# Tuning an antibody against an ASCH domain-containing protein

The target is an ASCH domain-containing protein from Bacillota: MMKHEMKLNNGPFKNIKNGTKTIELRLNDEKRQLLKIKDLIEFTNRETLEQLLVEIENLYHYPSFEELYKHFDKVAMGYKEDEGADPKDMEEYYSKEEQEKYGVLGIEIKKVR

The starting antibody Fv, numbered sequentially along each chain, is: VH: QVQLVQSGAEVKKPGSSVKVSCKASGGSLSDFWLSWVRQAPGQGLEWMGWIFAFDDRTNYAQKFQGRVIITADESSNTAYMELNSLKSEDTAVYYCAKKPIGTRKDRDGGRTIPLDIWGQGTMVTVSS VL: DIVLTQTPLSLPVSLGDQASISCRSSQSLLDSDGNTFFHWYLQKPGQSPKLLIYKVSNRASGVPDRFSGSGSGTDFTLKISRVEAEDLGVYFCSQSLKDFRVTFGAGTKLELK

In silico complex, binder last:
């Protein structure tokens, strides 16, 4: 069992803390390839520096966010009910070319009490 | 608005390394891509690579792969560019420059907006 | 990498002249979403480059309307309707299409006759 450190913007951090977001979205780059089911992630809120500990319940691999978005509820991914969920939103963070090179990762998480 | 302030000029010998800093103010280093671009005297602009500190990812131009290391220290809000095995051809002004993160609904968002804010530049002279 | 070819490399002018600078890309800079990742920078003597025009034709903040950009696909043009002394310097075209990797043209020096 390993503990990984990751950062979150304030919005996603709050959504994980309140339980509405259960799926974190990342590129499956070299660092994310080290993640394993039952490992811990310590998230740091970039704005407040508050930390939150979660356990990885599952890891879902897809070739792109376009494909990944077909498999999860948008609220679980961190969207509001009145928001449109568009996989192209992730291209502001992860280019099409990076997604093709590495693939993408849906990380299912559960708070540690 | 974000401002980028770089470390002072350096004189180095061939074979050594240089590490130039770029401190951000008015915004977090994790809110944008930060690139390094150099300009040899009387020459054009040459992109060296970027760092995306939010996710600890880097991307280097092929010419510099293996010689350049770009890092970020978020506690000091400062990025660094280290260039190893210096040669006289590495004499240049080194700039840091940022690209914002945008949103898809803003068609002028970060994805389509290029390097918009530049540091003042750092002269690195490599001579025996 | 995508190569940008600027012409001319030197452009002598008199104040008040119209000036025109061309840039040709080795491949199309249009992405699948209809965005064209082509930009212009001005570097005045002793200064850092400054963003002048982004996405072909959009003037950056504070850029006078005597500057205009046009073009599509692989061929782009920057025009200055009436050259002023503060416009002298080196103009660089730039692209950022794939992986946010950047290349620059060789530059065009706008200088007095």
């Amino acid at each position: 069992m390993m503990k990984h450190e990751m950062k979150l913007n304030n919005g996603p951090f709050k959504n994980i803390k309140n339980g509405t977001k259960t799926i974190e979205l990342r590129l499956n780059d070299e660092k994310r390839q080290l993640l394993k089911i039952k490992d811990l992630i310590e998230f740091t809120n970039r704005e407040t520096l508050e930390q939150l500990l979660v356990e990885i319940e599952n890891l879902y691999h897809y070739p792109s966010f376009e494909e990944l978005y077909k498999h999860f509820d948008k609220v679980a991914m961190g969207y509001k009910e009145d928001e449109g969920a568009d996989p192209k939103d992730m291209e502001e963070y992860y280019s099409k070319e990076e997604q093709e090179k590495y693939g993408v990762l849906g990380i299912e998480i559960k708070k540690v009490r | 608005q974000v401002q980028l302030v770089q470390s002072g000029a350096e004189v180095k010998k061939p074979g050594s390394s240089v590490k130039v800093s770029c401190k951000a103010s008015g915004g977090s280093l994790s809110d944008f891509w930060l690139s390094w671009v150099r300009q040899a005297p009387g020459q054009g602009l040459e992109w060296m690579g970027w760092i995306f500190a939010f996710d600890d990812r880097t991307n280097y131009a092929q010419k510099f792969q293996g010689r350049v290391i770009i890092t970020a220290d978020e506690s000091s809000n400062t990025a660094y560019m280290e260039l190893n095995s210096l040669k006289s051809e590495d004499t240049a002004v080194y700039y840091c420059a940022k690209k914002p993160i945008g949103t898809r609904k803003d068609r002028d968002g970060g994805r389509t907006i290029p390097l918009d804010i530049w540091g003042q530049g750092t002269m690195v002279t490599v001579s025996s | 990498d995508i190569v940008l070819t600027q012409t001319p490399l030197s452009l002598p002018v008199s104040l008040g002249d119209q000036a025109s600078i061309s840039c040709r890309s080795s491949q199309s800079l249009l992405d699948s979403d209809g965005n064209t990742f082509f930009h212009w920078y001005l570097q005045k003597p002793g200064q850092s480059p400054k963003l002048l025009i982004y996405k072909v034709s959009n003037r950056a903040s504070g850029v006078p309307d005597r500057f205009s950009g046009s073009g599509s696909g692989t061929d782009f043009t920057l025009k200055i309707s009436r050259v002023e002394a503060e416009d002298l310097g080196v103009y660089f075209c730039s692209q950022s299409l794939k992986d946010f990797r950047v290349t620059f043209g060789a530059g065009t020096k706008l200088e007095l006759k």

Every structure and binding effect here comes from computation, not measurement.

## 1. VH R111K + VL D31R

Is VH R111K + VL D31R a downgrade from the starting design? Yes, a large predicted downgrade. VH R111, in CDR-H3, forms a salt bridge with target E91 and a backbone hydrogen bond to E92, while VL D31 has no steady partner. The candidate cannot be placed reliably on the target, and neither mutation can be blamed alone. The start remains the working design.

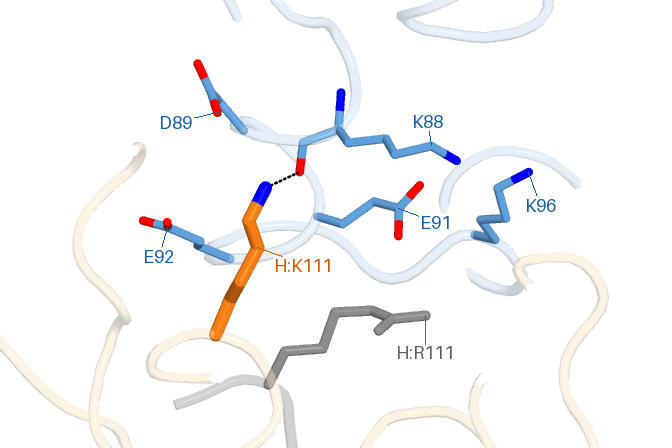
VH R111K near target K88, D89, E91, E92 and K96, with the old side chain gray, the new one orange and target residues blue. Throughout, dashed lines are the polar contacts of just the one model drawn; the description keeps to bonds found in a majority of the models.

## 2. VH D55W

In which direction does VH D55W push binding? Downward, in the prediction. This CDR-H2 aspartate pairs with target R26 and R32 and hydrogen-bonds to Y94. The new binding geometry is uncertain, but a bulky, neutral ring is probably a poor substitute for a carboxylate among arginines.

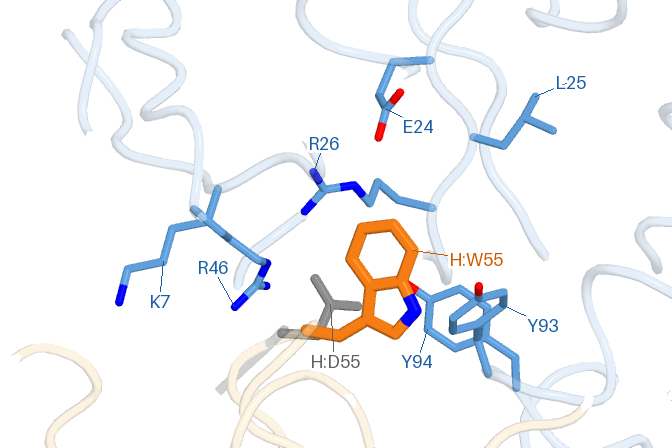
VH D55W amid target residues including R26, Y93 and Y94.

## 3. VH S30Q + VH F54Y

Is there any binding benefit from VH S30Q + VH F54Y? None; the pair is a predicted liability. VH S30 rests against target R46, and VH F54 against K7, R46 and Y93. Larger side chains may crowd this patch, though there is no dependable structure to show it, and their effects cannot be separated.

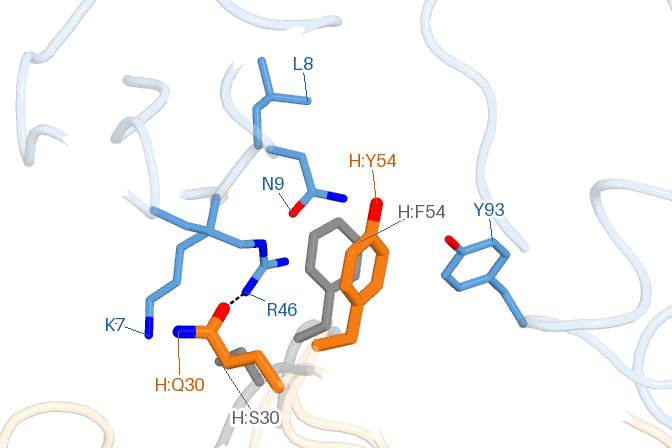
VH S30Q + VH F54Y beside target K7, L8, N9, R46 and Y93.

## 4. VH R57V

What's the binding outcome of VH R57V? A large predicted reduction. This CDR-H2 arginine lies against target L27, D29 and Y94, hydrogen-bonds to the Y93 backbone and forms a salt bridge with E98. The candidate finds no convincing placement, plausibly because valine lacks both the reach and the charge.

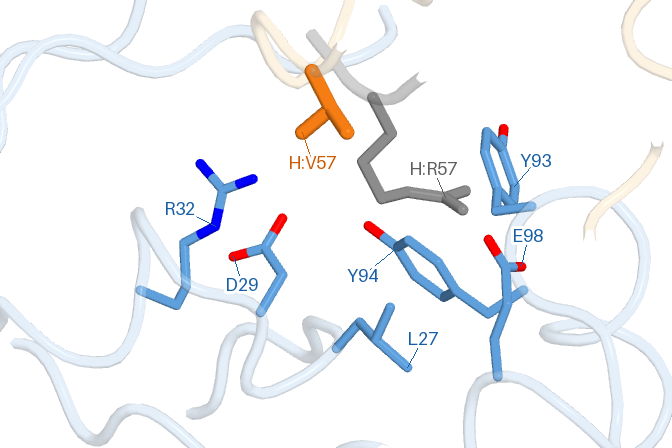
VH R57V with target L27, D29, R32, Y93, Y94 and E98.

## 5. VH G110T

Should VH G110T count as a downgrade? No, it is predicted to be essentially a lateral move. The CDR-H3 glycine only grazes target E92, and threonine makes no lasting contact, so little seems to be at stake. The working design keeps glycine.

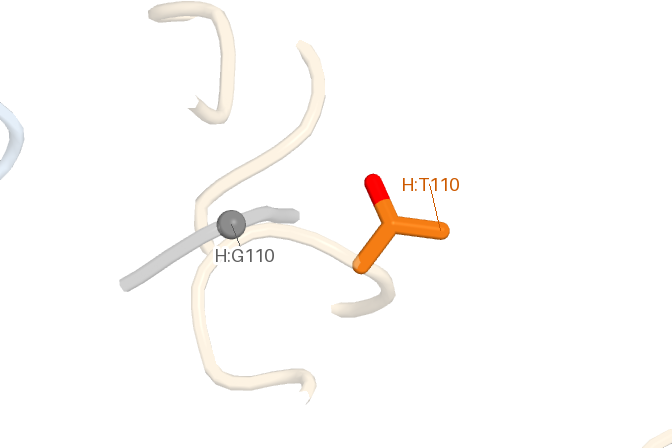
VH G110T, with the old binder overlaid on the new pose and no target residue close enough to draw.

## 6. VH I113G

Which way does VH I113G move binding? Sharply downward, as modelled. This CDR-H3 isoleucine has no steady target contact, yet without it the complex cannot be modelled with confidence. Its side chain may help hold the loop in shape.

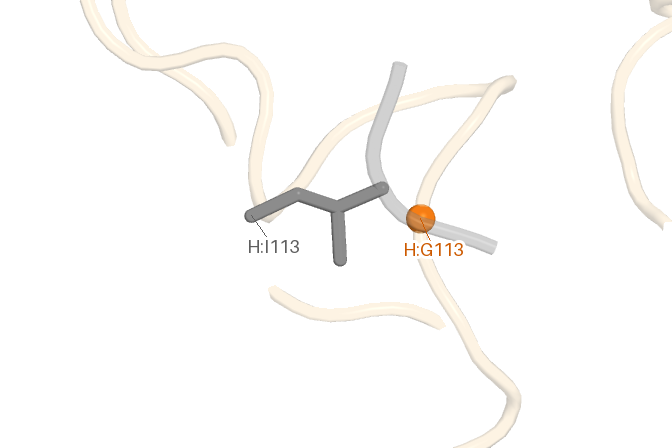
VH I113G, with no target residue close enough to draw.

## 7. VL S32N

Does binding benefit from VL S32N? No benefit and no harm are predicted. The CDR-L1 serine's hydrogen bond to target K96 fades to a glancing contact, while VH R104 gains a salt bridge with target D89. These changes may offset each other, and serine stays.

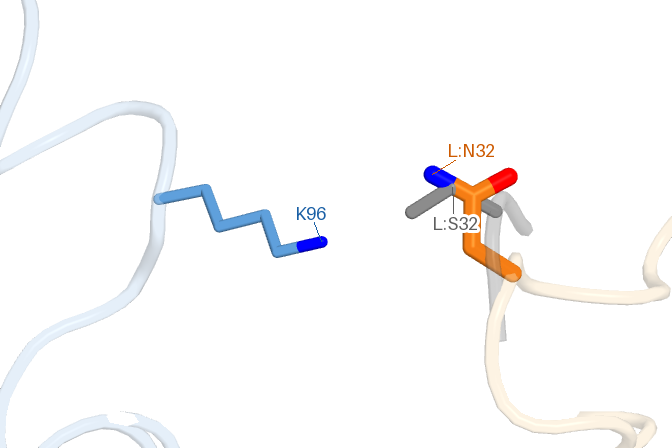
VL S32N beside target K96.

## 8. VH F52M

What does VH F52M do to binding? It brings a predicted improvement. Both side chains sit against target Y93 from CDR-H2, and VH R104 now also nestles against target D89. Flexible methionine may fit the tyrosine better than a rigid ring does, though the contacts don't settle this. VH F52M enters the working design.

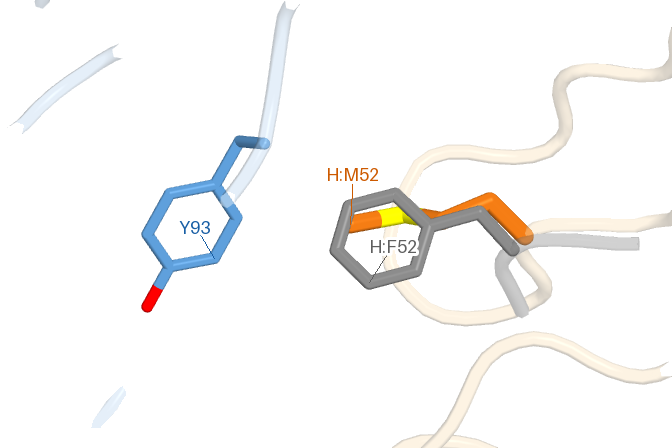
VH F52M beside target Y93.

## 9. VH G102S

Is VH G102S a step down from the working design? Yes, a predicted downgrade. This CDR-H3 position keeps its backbone hydrogen bond to target E92, but VH R107 loses its salt bridge with target D89, and VL D33 its packing against target K88. Serine's polar side chain may nudge the loop out of position.

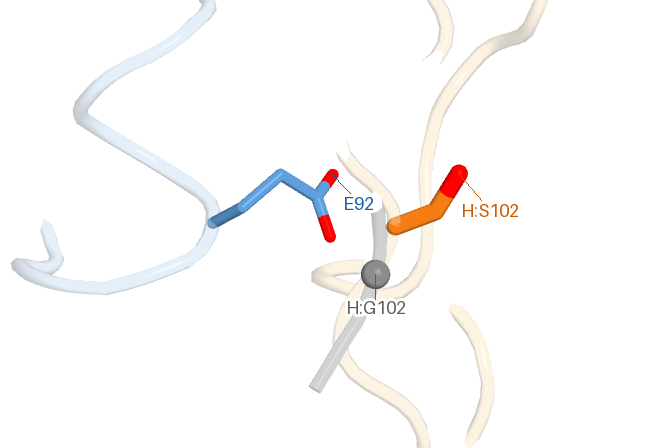
VH G102S beside target E92.

## 10. VH G110E

In which direction does VH G110E push binding? Downward, by the computation. Like glycine, glutamate only brushes target E92. VH R111 gains packing against that residue, but the VH R107 salt bridge to target D89 and the VL D33 packing on target K88 disappear. Since neutral threonine is tolerated here, the likely problem is extra negative charge near an acidic surface.

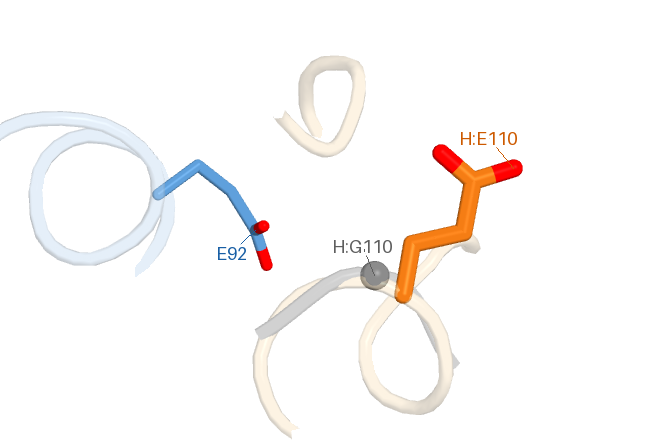
VH G110E beside target E92.

## 11. VL D99N

Any binding benefit from VL D99N? Yes, a predicted benefit. The CDR-L3 aspartate hydrogen-bonds to target S95 but sits near the like charges of E97 and E98. Asparagine keeps the bond and drops the charge, presumably easing repulsion. Elsewhere, VH R104 gains a salt bridge with target D89 and VH R111 settles against E92, while VL D33 loses packing against target K88. VL D99N is carried forward.

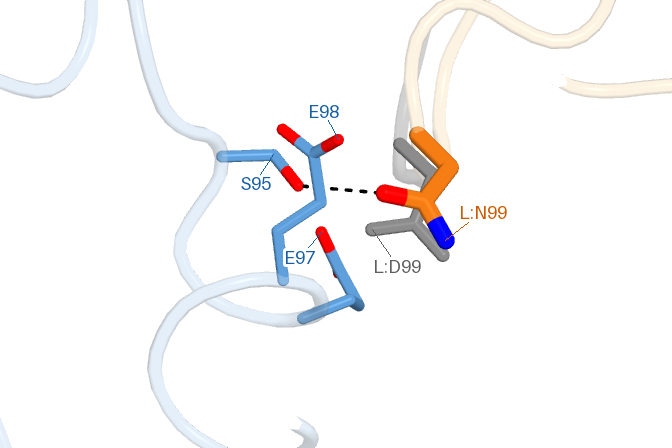
VL D99N with target S95, E97 and E98.

## 12. VL D33S

What's the binding outcome of VL D33S? A predicted reduction. This CDR-L1 aspartate forms salt bridges with target K88 and K96, whereas serine scarcely reaches K88. VH R104 also loses its bridge to target D89. Pairing with the lysines apparently outweighs any repulsion from nearby target E91.

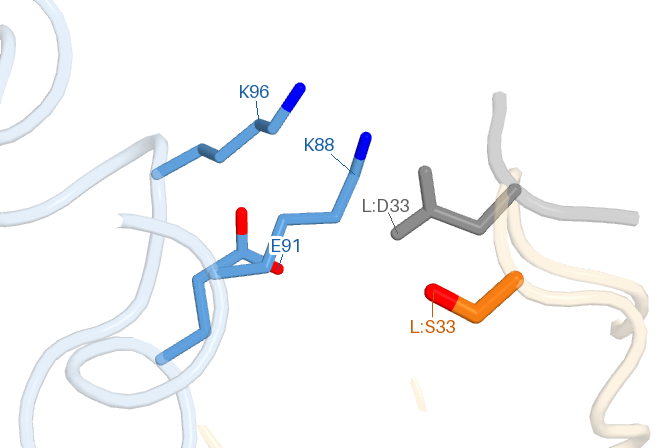
VL D33S with target K88, E91 and K96.

## 13. VH G102A + VL V102A

Should VH G102A + VL V102A be considered a downgrade? No, a predicted upgrade, and both join the working design. VH A102 keeps the backbone hydrogen bond to target E92 and adds packing against it. VL position 102, in CDR-L3, has no steady target contact before or after.

VH W50 now meets target E98, VH I101 meets E92, and VH R107 hydrogen-bonds to the target's G84 backbone. In exchange, VH D55 loses its backbone bond to target R32, VH R57 its contact with D29, and VH R104 its bridge to D89. A plain methyl may suit VH position 102 better than serine's polar group, but neither alanine is tested alone.

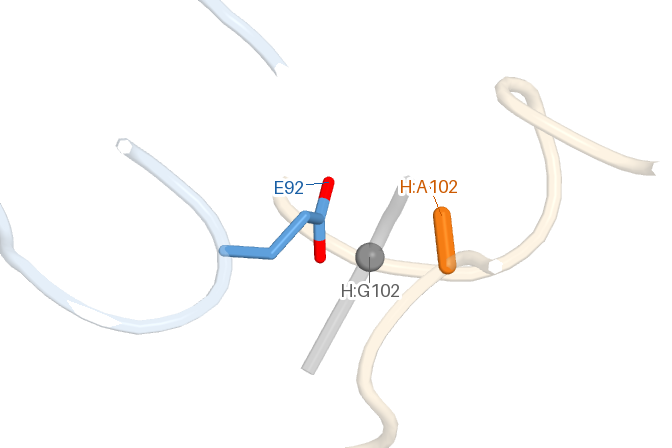
VH G102A beside target E92, with the old binder overlaid on the new pose.

## 14. VH I113R

Where does VH I113R send binding? Steeply downward, in the prediction. Neither residue steadily touches the target, but other contacts shift. VH I101 leaves target E92, and VH F54 and VH E74 lose their polar links to target R46. VH D31 pairs with R46 instead, and VH F54 meets target K7 and L8. With glycine also faring badly, isoleucine looks like a hydrophobic support for CDR-H3.

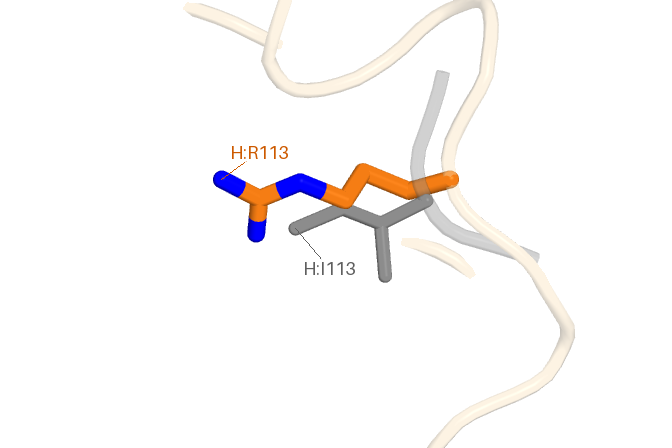
VH I113R, with the old binder overlaid on the new pose and no target residue close enough to draw.

## 15. VH K99R

Does VH K99R offer any binding benefit? None; it is a major predicted liability. The lysine, at the base of CDR-H3, has no steady target contact, and arginine merely skims target E92. VH W50 leaves target E98, and VH F54 and VH E74 lose their polar links to target R46. New contacts from VH D31, D55 and E74 to target R46, R32 and K7, respectively, apparently don't compensate. Arginine's broader tip may disturb the loop's footing.

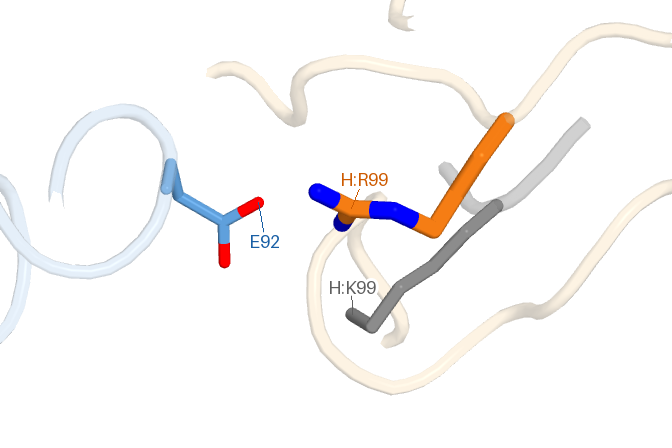
VH K99R beside target E92.

## 16. VL L30V

What happens to binding with VL L30V? No meaningful shift is predicted. Neither side chain engages the target from this CDR-L1 position. VH D56 loses its salt bridge with target K31 at little apparent cost, and the working design keeps leucine.

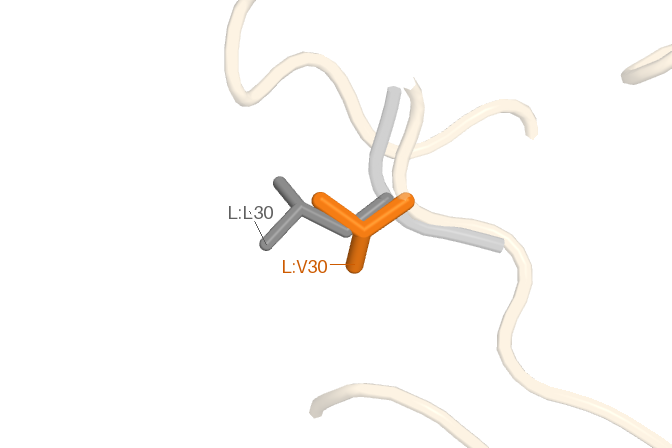
VL L30V, with no target residue close enough to draw.

## 17. VH K99R + VH D108N

Is VH K99R + VH D108N a downgrade? Yes, a large one in the prediction. VH R99 again just skims target E92, while VH position 108 has no steady partner either way. The same links to target E98 and R46 vanish as with VH K99R alone, although VH D31 pairs with R46 and VH F54 meets target K7 and L8. The arginine probably accounts for the drop, and VH D108N does not rescue it.

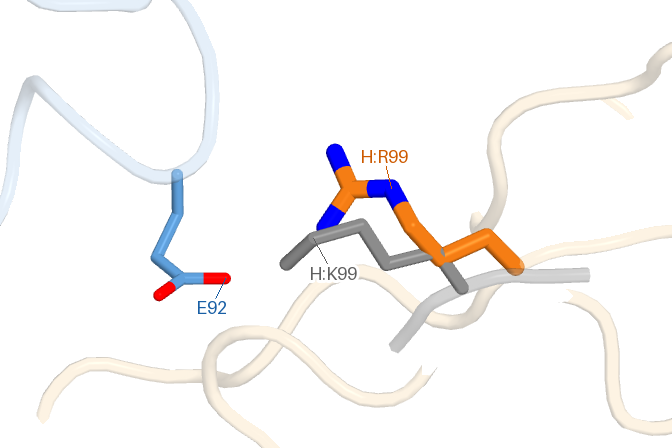
VH K99R, from the double mutant, beside target E92.

## What this target wants

The best design carries VH F52M + VH G102A + VL D99N + VL V102A. It is predicted to bind far better than the start, with moderate confidence in the modelled interface.

Its sequence is: VH: QVQLVQSGAEVKKPGSSVKVSCKASGGSLSDFWLSWVRQAPGQGLEWMGWIMAFDDRTNYAQKFQGRVIITADESSNTAYMELNSLKSEDTAVYYCAKKPIATRKDRDGGRTIPLDIWGQGTMVTVSS VL: DIVLTQTPLSLPVSLGDQASISCRSSQSLLDSDGNTFFHWYLQKPGQSPKLLIYKVSNRASGVPDRFSGSGSGTDFTLKISRVEAEDLGVYFCSQSLKNFRATFGAGTKLELK

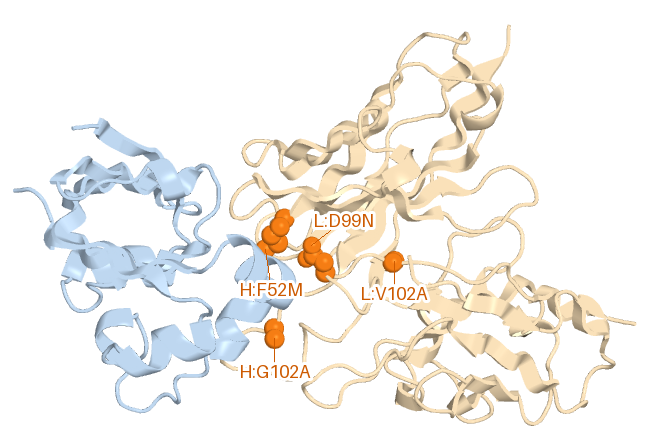
The final complex, with the target pale blue, the binder pale orange and side chains that differ from the start as orange spheres.

The predictions favor a hydrophobic cradle for target Y93, built from VH W33, M52, F54 and I101, with methionine preferred to phenylalanine at VH 52. Beside it, they favor a small residue without a polar side chain at VH 102, its backbone bonded to target E92. Alanine does best there, at least alongside VL A102.

Around this center, they favor charges matched to their neighbors. Aspartate suits VH 55, facing target R32, and VL 33, facing target K88 and K96. Arginine at VH 57 reaches target E98, while VH R104, R107 and R111 meet the target's acidic E83, D89 and E92. At VL 99, a neutral hydrogen-bonding side chain suits target S95 and its acidic neighbors.

The predictions argue against acids at VH 110 and VL 99, tryptophan at VH 55, serine at VH 102, and short neutral residues at VH 57 or VL 33. They also favor keeping VH K99 and VH I113: neither steadily touches the target, yet every replacement tried brings a large predicted loss.